The target was thioredoxin from Mollicutes.

Target sequence: MVKKITEQEFENERIGTILVDFYADWCGPCKMVSPIVDELSEDNNDIAFRKVNVDEEANLAIRYNVRSIPTLILFKEGKEVDRVVGFAPKQKLQSWLDSHK

Starting antibody Fv, numbered sequentially along each chain: VH: QVQLVQSGAEVKETGESLNISCKVSGNISDDLIISWVRQMPGNGLEWMGRIDVDNSAKNYRPSFQGHVTISADKSTSTAYLQWRSLKASDTAMYYCAREGPYDEEKDVYIDAFDIWGQGTMVTVSS VL: EIVMTQSPLTLPVTPGAPASISCRSSQSLLLFGGDSYLDWYLQKPGQSPQLLIYLASKRDSGVPDRFSGSGSGTDFTLKISRVEAEDVGVYYCMQNQLYADFGQGTRLEIK

Modelled complex:
Amino acid sequence: MVKKITEQEFENERIGTILVDFYADWCGPCKMVSPIVDELSEDNNDIAFRKVNVDEEANLAIRYNVRSIPTLILFKEGKEVDRVVGFAPKQKLQSWLDSHK
Amino acid sequence: QVQLVQSGAEVKETGESLNISCKVSGNISDDLIISWVRQMPGNGLEWMGRIDVDNSAKNYRPSFQGHVTISADKSTSTAYLQWRSLKASDTAMYYCAREGPYDEEKDVYIDAFDIWGQGTMVTVSS
Amino acid sequence: EIVMTQSPLTLPVTPGAPASISCRSSQSLLLFGGDSYLDWYLQKPGQSPQLLIYLASKRDSGVPDRFSGSGSGTDFTLKISRVEAEDVGVYYCMQNQLYADFGQGTRLEIK
Repeated sequence: MVKKITEQEFENERIGTILVDFYADWCGPCKMVSPIVDELSEDNNDIAFRKVNVDEEANLAIRYNVRSIPTLILFKEGKEVDRVVGFAPKQKLQSWLDSHK
Repeated sequence: QVQLVQSGAEVKETGESLNISCKVSGNISDDLIISWVRQMPGNGLEWMGRIDVDNSAKNYRPSFQGHVTISADKSTSTAYLQWRSLKASDTAMYYCAREGPYDEEKDVYIDAFDIWGQGTMVTVSS
Repeated sequence: EIVMTQSPLTLPVTPGAPASISCRSSQSLLLFGGDSYLDWYLQKPGQSPQLLIYLASKRDSGVPDRFSGSGSGTDFTLKISRVEAEDVGVYYCMQNQLYADFGQGTRLEIK
């Protein structure tokens, strides 16, 4: 289960590995990636999974230069290490996560 | 087949309100996302904003935020573009377009404007 | 927000000759997995725009194979291998992610 967070909650979570799903409620590809990210969150207990609605948290999206959705950004110890832009199936996302372990 | 049918041409004066519509008919998929596109006389295409007809979530190009209102009625599968107070510079052709769905046969998200309405000409005189 | 720049803006073409239209985006349109979110549309005189190409290179259903798209990232090309009279109109590239942004249009003319 992926928790929706605010900019303030994001600023308070700076330790460990965090994946953030940037989305909007009008975004068709985001709706397809959401259940995949839910499954990944259950399969990867070493990663904290969060989601950010870009319409509600515009400043956070701007800060990380999110210009396309969905965008999945992987953070380690508060720093962005990589991102996935656009829809991707579970196998490709899992391989991507594994490449950063 | 899905079709987008827009309301008829409008001739208005500066300061009047206006509501134009885009009705979706045919075999409608789960996601119905409608965009509005402006084409001023002699000019190119300019995206204004979009709405998810099912949940009413919307986003605007920032330059149109506050100048128009996009809304939808899920029960009639209709999107609307509304002005509270028209300006002469609102004279234009207005198109609605569907953002393309997931293509099950090709297993790909198209996410393009695959179906367009016929356009609504709005003329605003000062 | 993403500036889409087309060239040329007017393209006179002899019937049967090839045509090529360039589109450049101010930011990369590259997706994970290598596709780019770039569309091409044609607006024939007096008509609504119609989709030709999506994902930079994929033809929409019913689009003749003389139309082809190529490119990746920021630089894209639409080619017409043999221009026909019904190809006259204005061609637009477009990206559609957070916002949708059209190019200025390229008016194709038969000379």

All structures and binding outcomes described here were computed, and none was backed by an affinity measurement.

## Round 1

The pair H:Tyr109Val/L:Leu98Met was expected to enhance affinity over the starting design and became the template (H: and L: mark the antibody's heavy and light chains; target residues carry no prefix). The smaller valine kept Pro29 and exchanged Gly28 and Met32 for Phe87. The flexible methionine retained Trp26, Arg67 and Ile69 and also reached Ser68. A better nonpolar fit was plausible at either site, but neither mutation was tested alone.

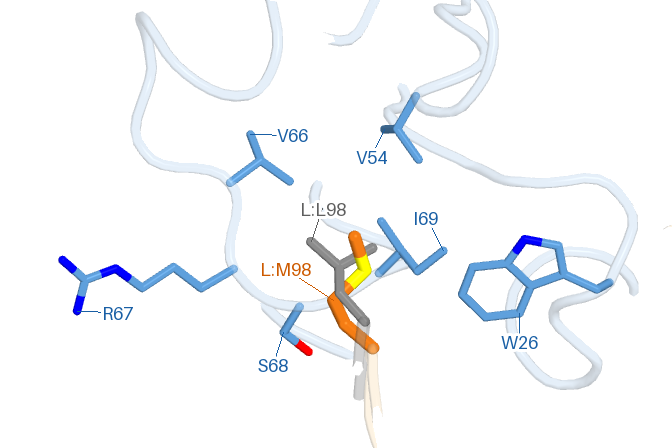
L:Leu98Met near Trp26, Arg67, Ser68 and Ile69, with the old side chain in gray, the new one in orange and target residues in blue. Here and below, any dashes link polar atoms that lie close in one sampled model; the text goes by what most predictions agree on, which may be fewer bonds.

## Round 2

H:Asp52Arg/H:Val109Arg/L:Leu31Asn was predicted to reduce affinity and was discarded. H:Asp52 had formed a salt bridge with Lys31, whereas arginine put a positive charge beside that lysine, a likely source of repulsion. H:Arg109 gave up Pro29 and Phe87 and only grazed Gly28 and Met32. Closer contact of L:Asn31 with Gly86 and new light-chain hydrogen bonds to Phe87 and Lys92 did not compensate.

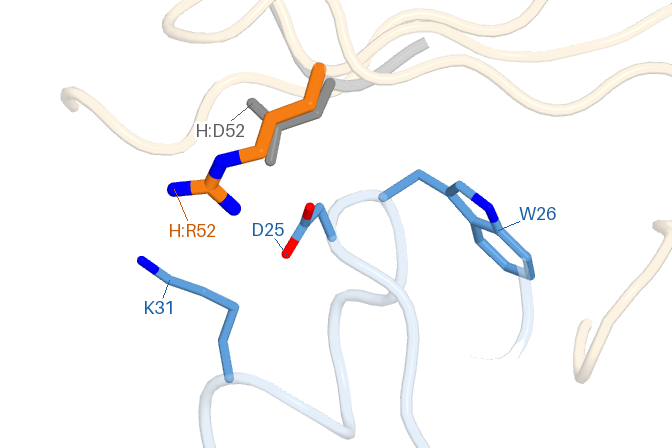
H:Asp52Arg beside Asp25, Trp26 and Lys31.

## Round 3

With H:Arg50Val/H:Tyr102Ile, expected affinity was reduced, and the template was kept. Valine still met Trp26, but isoleucine held only Met32 where tyrosine had also reached Phe87. H:Asp111 lost Pro29 as well. The shorter side chains may have covered this nonpolar surface less completely.

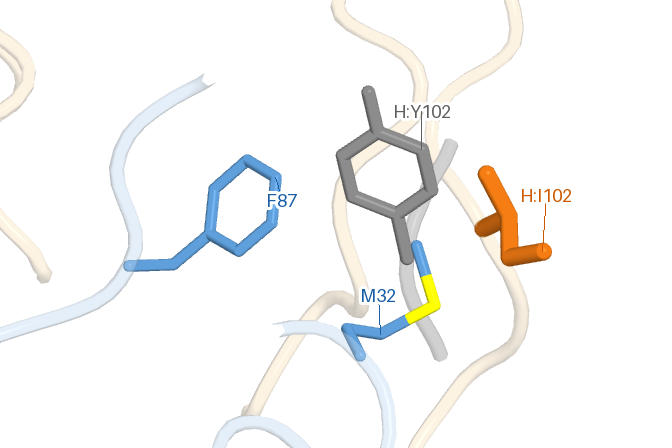
H:Tyr102Ile with Met32 and Phe87.

## Round 4

H:Asn55Arg/H:Asn59Leu/H:Tyr102Asp was expected to reduce affinity sharply and was dropped. H:Arg55 lost the asparagine's hydrogen bond to the Asp25 backbone and brought a like charge near Lys31. H:Asp102 left Met32 and Phe87, both poor partners for a carboxylate, while H:Leu59 stayed against Trp26. The losses apparently outweighed added light-chain contacts with Gly86, Lys92 and Leu93.

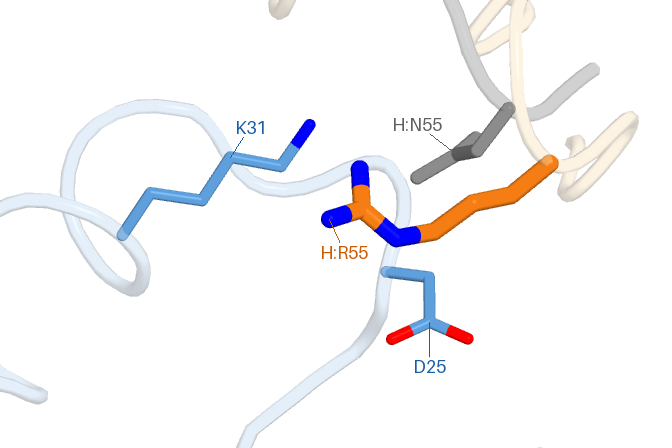
H:Asn55Arg near Asp25 and Lys31.

## Round 5

H:Val109Gln/L:Phe32Trp left predicted affinity essentially unchanged and was not adopted. Glutamine kept Pro29 and traded Phe87 for Gly28. Tryptophan reproduced the phenylalanine's contacts with Val84, Ala88, Lys92 and Trp96, along with its backbone hydrogen bond to Val85. This patch seemed to accept a larger aromatic ring without rewarding it.

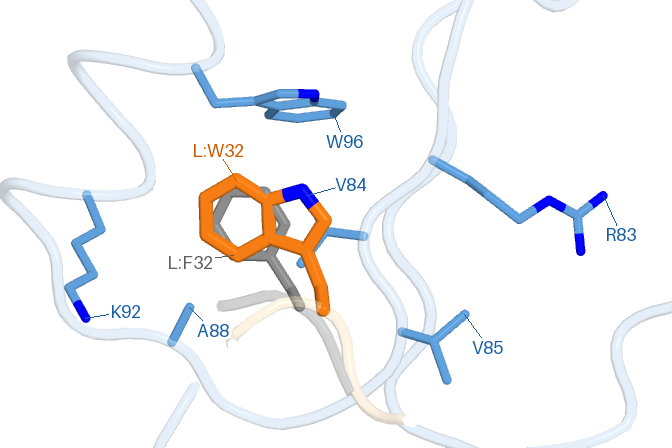
L:Phe32Trp among Val84, Val85, Ala88, Lys92 and Trp96.

## Round 6

Reduced affinity was predicted for H:Asn55Gln/H:Tyr102Leu/H:Asp107Asn, so the template stood. Glutamine touched Asp25 but no longer bonded to its backbone, perhaps because the extra methylene misplaced the amide. H:Leu102 retained Met32 without Phe87, and neither residue at H:107 engaged the target steadily. The light chain again gained Gly86 and Leu93 without offsetting the decline.

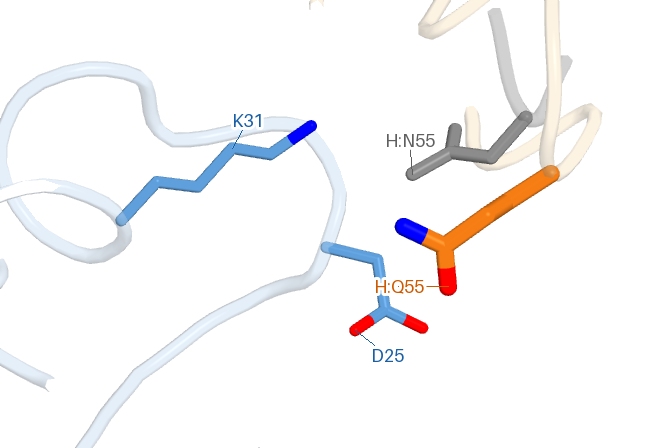
H:Asn55Gln with Asp25 and Lys31.

## Round 7

H:Asp31Thr/H:Asn59Ala was expected to have little effect on affinity and was not retained. Threonine rested against Lys31, which the aspartate had only brushed. Alanine preserved the contact with Trp26, suggesting that the amide at H:59 was dispensable.

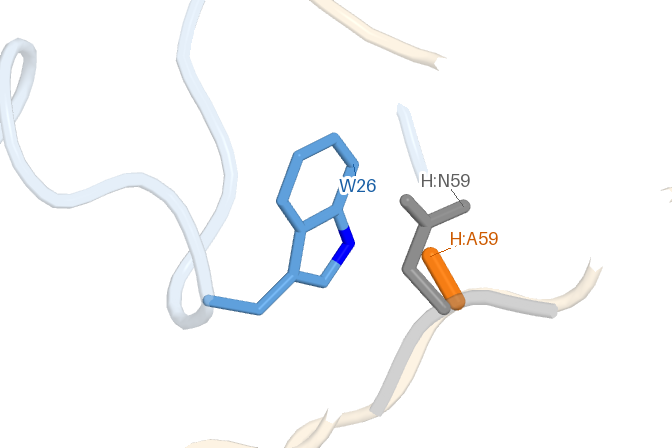
H:Asn59Ala beside Trp26.

## Round 8

For H:Val109Tyr/L:Tyr37Ser/L:Met98Leu, predicted affinity roughly matched that of the template, which remained in place. H:Tyr109 added Gly28 and Met32 to the valine's contacts, L:Leu98 lost Ser68, and L:Ser37 gave up marginal contacts with Pro29 and Phe87. Elsewhere, H:Asp111 left Pro29 and L:Gln97 lost its hydrogen bond to Ser68. The contacts did not explain why undoing round 1 carried no clear cost alongside L:Tyr37Ser.

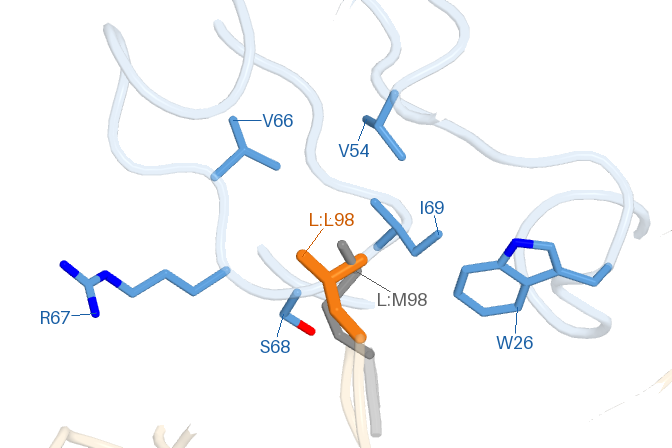
L:Met98Leu near Trp26, Arg67, Ser68 and Ile69.

## Round 9

H:Gly100Ser/H:Pro101Tyr/L:Gln97Leu was expected to enhance affinity and was carried forward as the template. Whereas proline had made no stable contact, H:Tyr101 lay across Gly28, Lys31 and Met32. H:100 remained off the interface, and L:Leu97 lost the hydrogen bond to Ser68, only skimming it and Ile69. L:Leu31 gained Gly86, while L:Phe32 added Leu93 and a backbone hydrogen bond to Lys92. Surface buried by the new ring was a plausible contributor, although its share was not isolated.

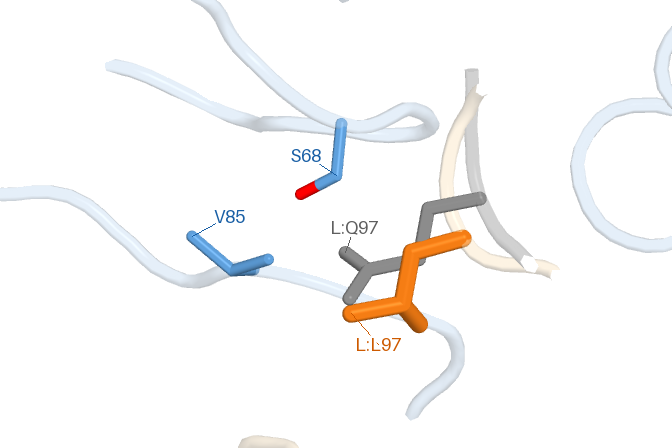
L:Gln97Leu with Ser68 and Val85.

## Round 10

The combination H:Ile33Met/L:Phe32Ile reduced predicted affinity and was set aside. L:Ile32 kept Val84, Ala88 and Trp96 but lost Lys92, Leu93 and the hydrogen bond to Val85. A short, branched side chain probably filled this site less well than a flat ring. H:Met33 firmed up a faint contact with Trp26 while leaving Gly28 and Lys31, and H:Asp31 also lost its packing against Lys31.

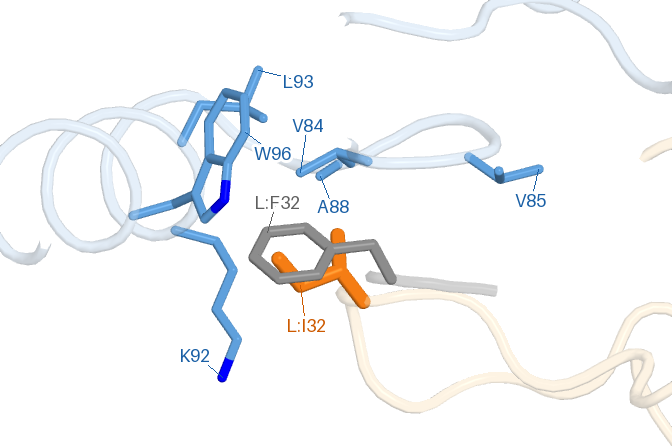
L:Phe32Ile among Val84, Val85, Ala88, Lys92, Leu93 and Trp96.

## Round 11

With H:Ile110Tyr/L:Gln27Asp, affinity was expected to be enhanced, and this variant became the template. L:Asp27 turned a glancing contact with Arg67 into a salt bridge, whereas H:110 only brushed Pro29 before and after. Charge pairing offered the most visible explanation, but an indirect effect of the tyrosine on its loop could not be excluded.

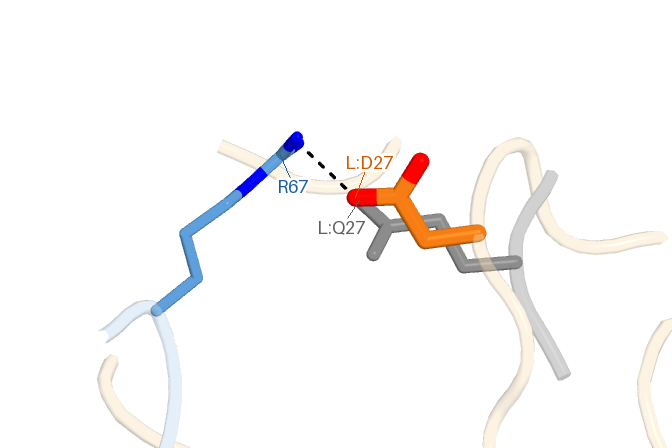
L:Gln27Asp beside Arg67.

## Round 12

H:Asn55Asp/H:Asp111Pro/L:Leu97Arg brought a large reduction in predicted affinity and was rejected. H:Asp55, lacking an amide donor, lost the hydrogen bond to Asp25. In the template, L:Leu97 had settled against Ser68 and formed a backbone hydrogen bond with Ile69; arginine lost that bond and placed positive charge near Arg67. H:Pro111 still met Pro29. Packing also lapsed between H:Tyr101 and Lys31, L:Phe32 and Lys92, and L:Met98 and Trp26, suggesting a wider disturbance.

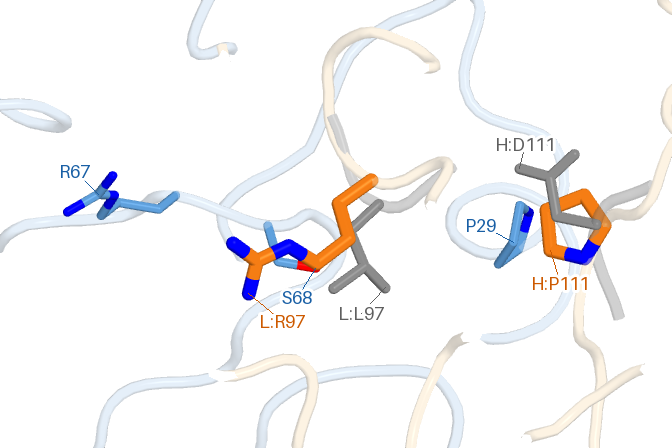
L:Leu97Arg and H:Asp111Pro with Pro29, Arg67 and Ser68.

## Round 13

H:Tyr101His/L:Leu31Ile was predicted to be neutral for affinity, leaving the template as it was. Histidine kept Gly28 and Pro29 but not Lys31 or Met32, and isoleucine met Val85 and Gly86 just as leucine had. A smaller ring at H:101 appeared sufficient in this pairing.

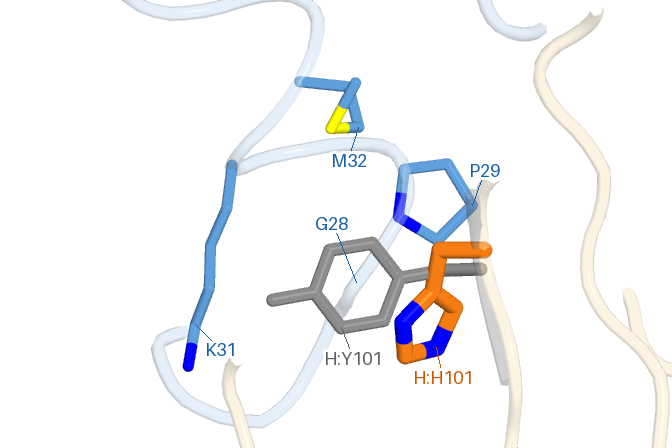
H:Tyr101His near Gly28, Pro29, Lys31 and Met32.

## Round 14

H:Asn59Trp/H:Tyr101Thr was expected to reduce affinity and was not kept. Threonine, like histidine, retained only Gly28 and Pro29, but here H:Val109 also lost Pro29 and L:Met98 lost Ile69. H:Trp59 remained against Trp26. Either the missing ring at H:101 or the added bulk at H:59 could have shifted the fit.

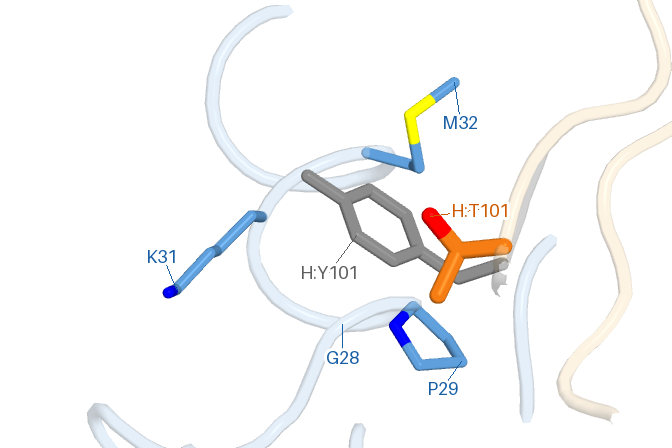
H:Tyr101Thr with Gly28, Pro29, Lys31 and Met32.

## Round 15

After H:Asp111Asn/L:Phe32Tyr/L:Met98Asp, predicted affinity fell, and the template was retained. L:Asp98 lost Trp26, Ser68 and Ile69 and scarcely reached Arg67, consistent with a short, charged group being unsuited to a largely nonpolar site. L:Tyr32 lost Ala88, Leu93 and the hydrogen bond to Lys92, although L:Gly33 gained one to that lysine. H:Asn111 preserved the Pro29 contact.

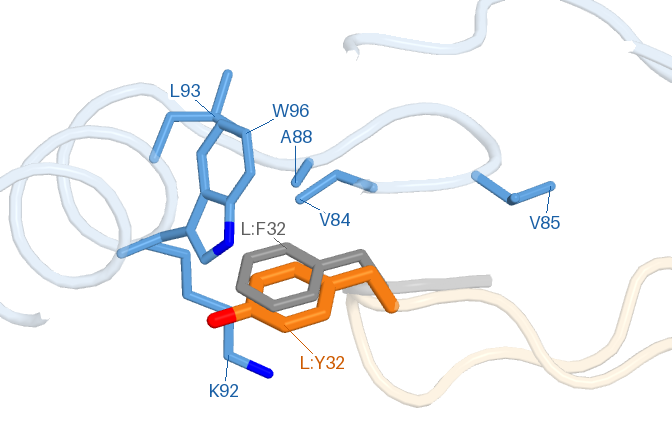
L:Phe32Tyr among Val84, Val85, Ala88, Lys92, Leu93 and Trp96.

## Round 16

H:Tyr102Phe/L:Asp27Leu made no appreciable difference to expected affinity and was not adopted. Phenylalanine kept Met32, suggesting that the hydroxyl was unnecessary. L:Leu27 lost the salt bridge and only grazed Arg67, so either that bridge mattered less than round 11 implied or the phenylalanine offset its loss.

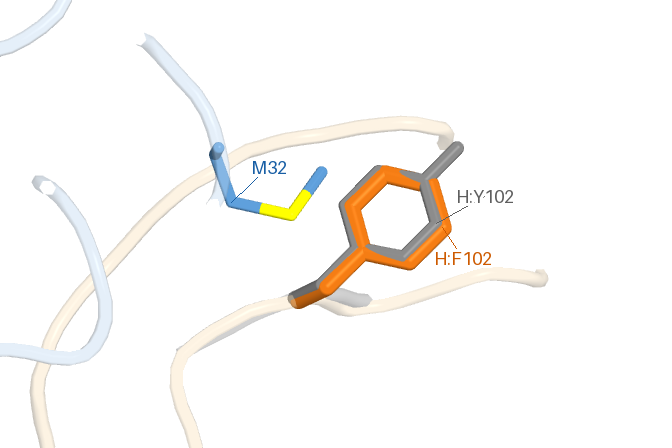
H:Tyr102Phe beside Met32.

## Round 17

H:Arg50Trp/L:Phe32Tyr was expected to reduce affinity greatly and was discarded. In the template, H:Arg50 lay against Trp26 and L:Phe32 occupied the patch around Val84 and Trp96. The variant could not be placed reliably on the target, so its contacts were unknown. Because L:Tyr32 had been accommodated in round 15, crowding by H:Trp50 was a possible but unproven cause.

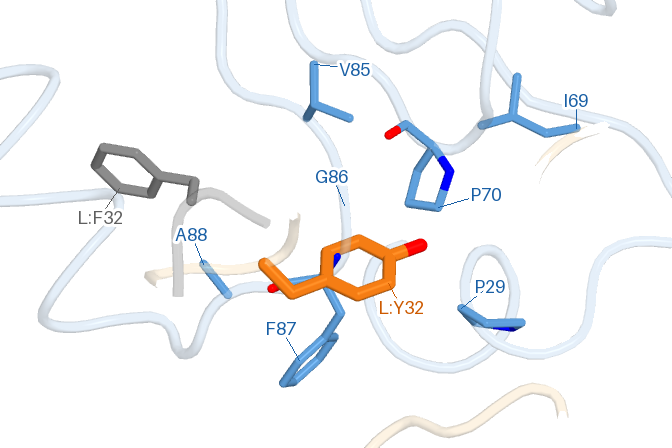
L:Phe32Tyr, with the variant laid onto the template's pose, shown with Pro29, Ile69, Val85, Gly86, Phe87 and Ala88.

## Final design and target preferences

The best design was the template from round 11, carrying H:Gly100Ser/H:Pro101Tyr/H:Tyr109Val/H:Ile110Tyr and L:Gln27Asp/L:Gln97Leu/L:Leu98Met. Together these mutations were expected to enhance affinity greatly over the start, and the interface was modelled with confidence.

Final sequence: VH: QVQLVQSGAEVKETGESLNISCKVSGNISDDLIISWVRQMPGNGLEWMGRIDVDNSAKNYRPSFQGHVTISADKSTSTAYLQWRSLKASDTAMYYCARESYYDEEKDVVYDAFDIWGQGTMVTVSS VL: EIVMTQSPLTLPVTPGAPASISCRSSDSLLLFGGDSYLDWYLQKPGQSPQLLIYLASKRDSGVPDRFSGSGSGTDFTLKISRVEAEDVGVYYCMQNLMYADFGQGTRLEIK

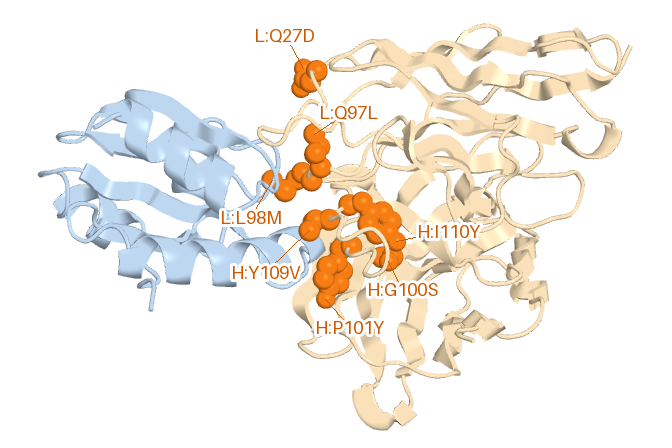
The final complex, with the target in pale blue, the antibody in pale orange and side chains that differ from the start as orange spheres.

The predictions favored nonpolar coverage of the target, edged by well-matched polar groups, although every preference was inferred from combined mutations. Along Gly28, Pro29 and Met32, they favored aromatic rings at H:101 and H:102, while H:109 tolerated valine, glutamine or tyrosine. The patch formed by Val84, Ala88, Leu93 and Trp96 suited phenylalanine or tryptophan at L:32, with the backbone bonded to Val85 and an aliphatic neighbor at L:31. Between Trp26 and Ile69, L:98 was best served by methionine or leucine, beside an uncharged L:97.

Among polar residues, the favored designs kept H:Asp52 paired with Lys31, H:Asn55 bonded to the Asp25 backbone and H:Arg50 against Trp26. An aspartate at L:27 complemented Arg67 but appeared replaceable. The predictions disfavored variants that added positive charge near Lys31 or Arg67, put aspartate at the nonpolar contacts of H:102 or L:98, replaced H:Arg50 or H:Asn55, or removed the ring at H:101, H:102 or L:32.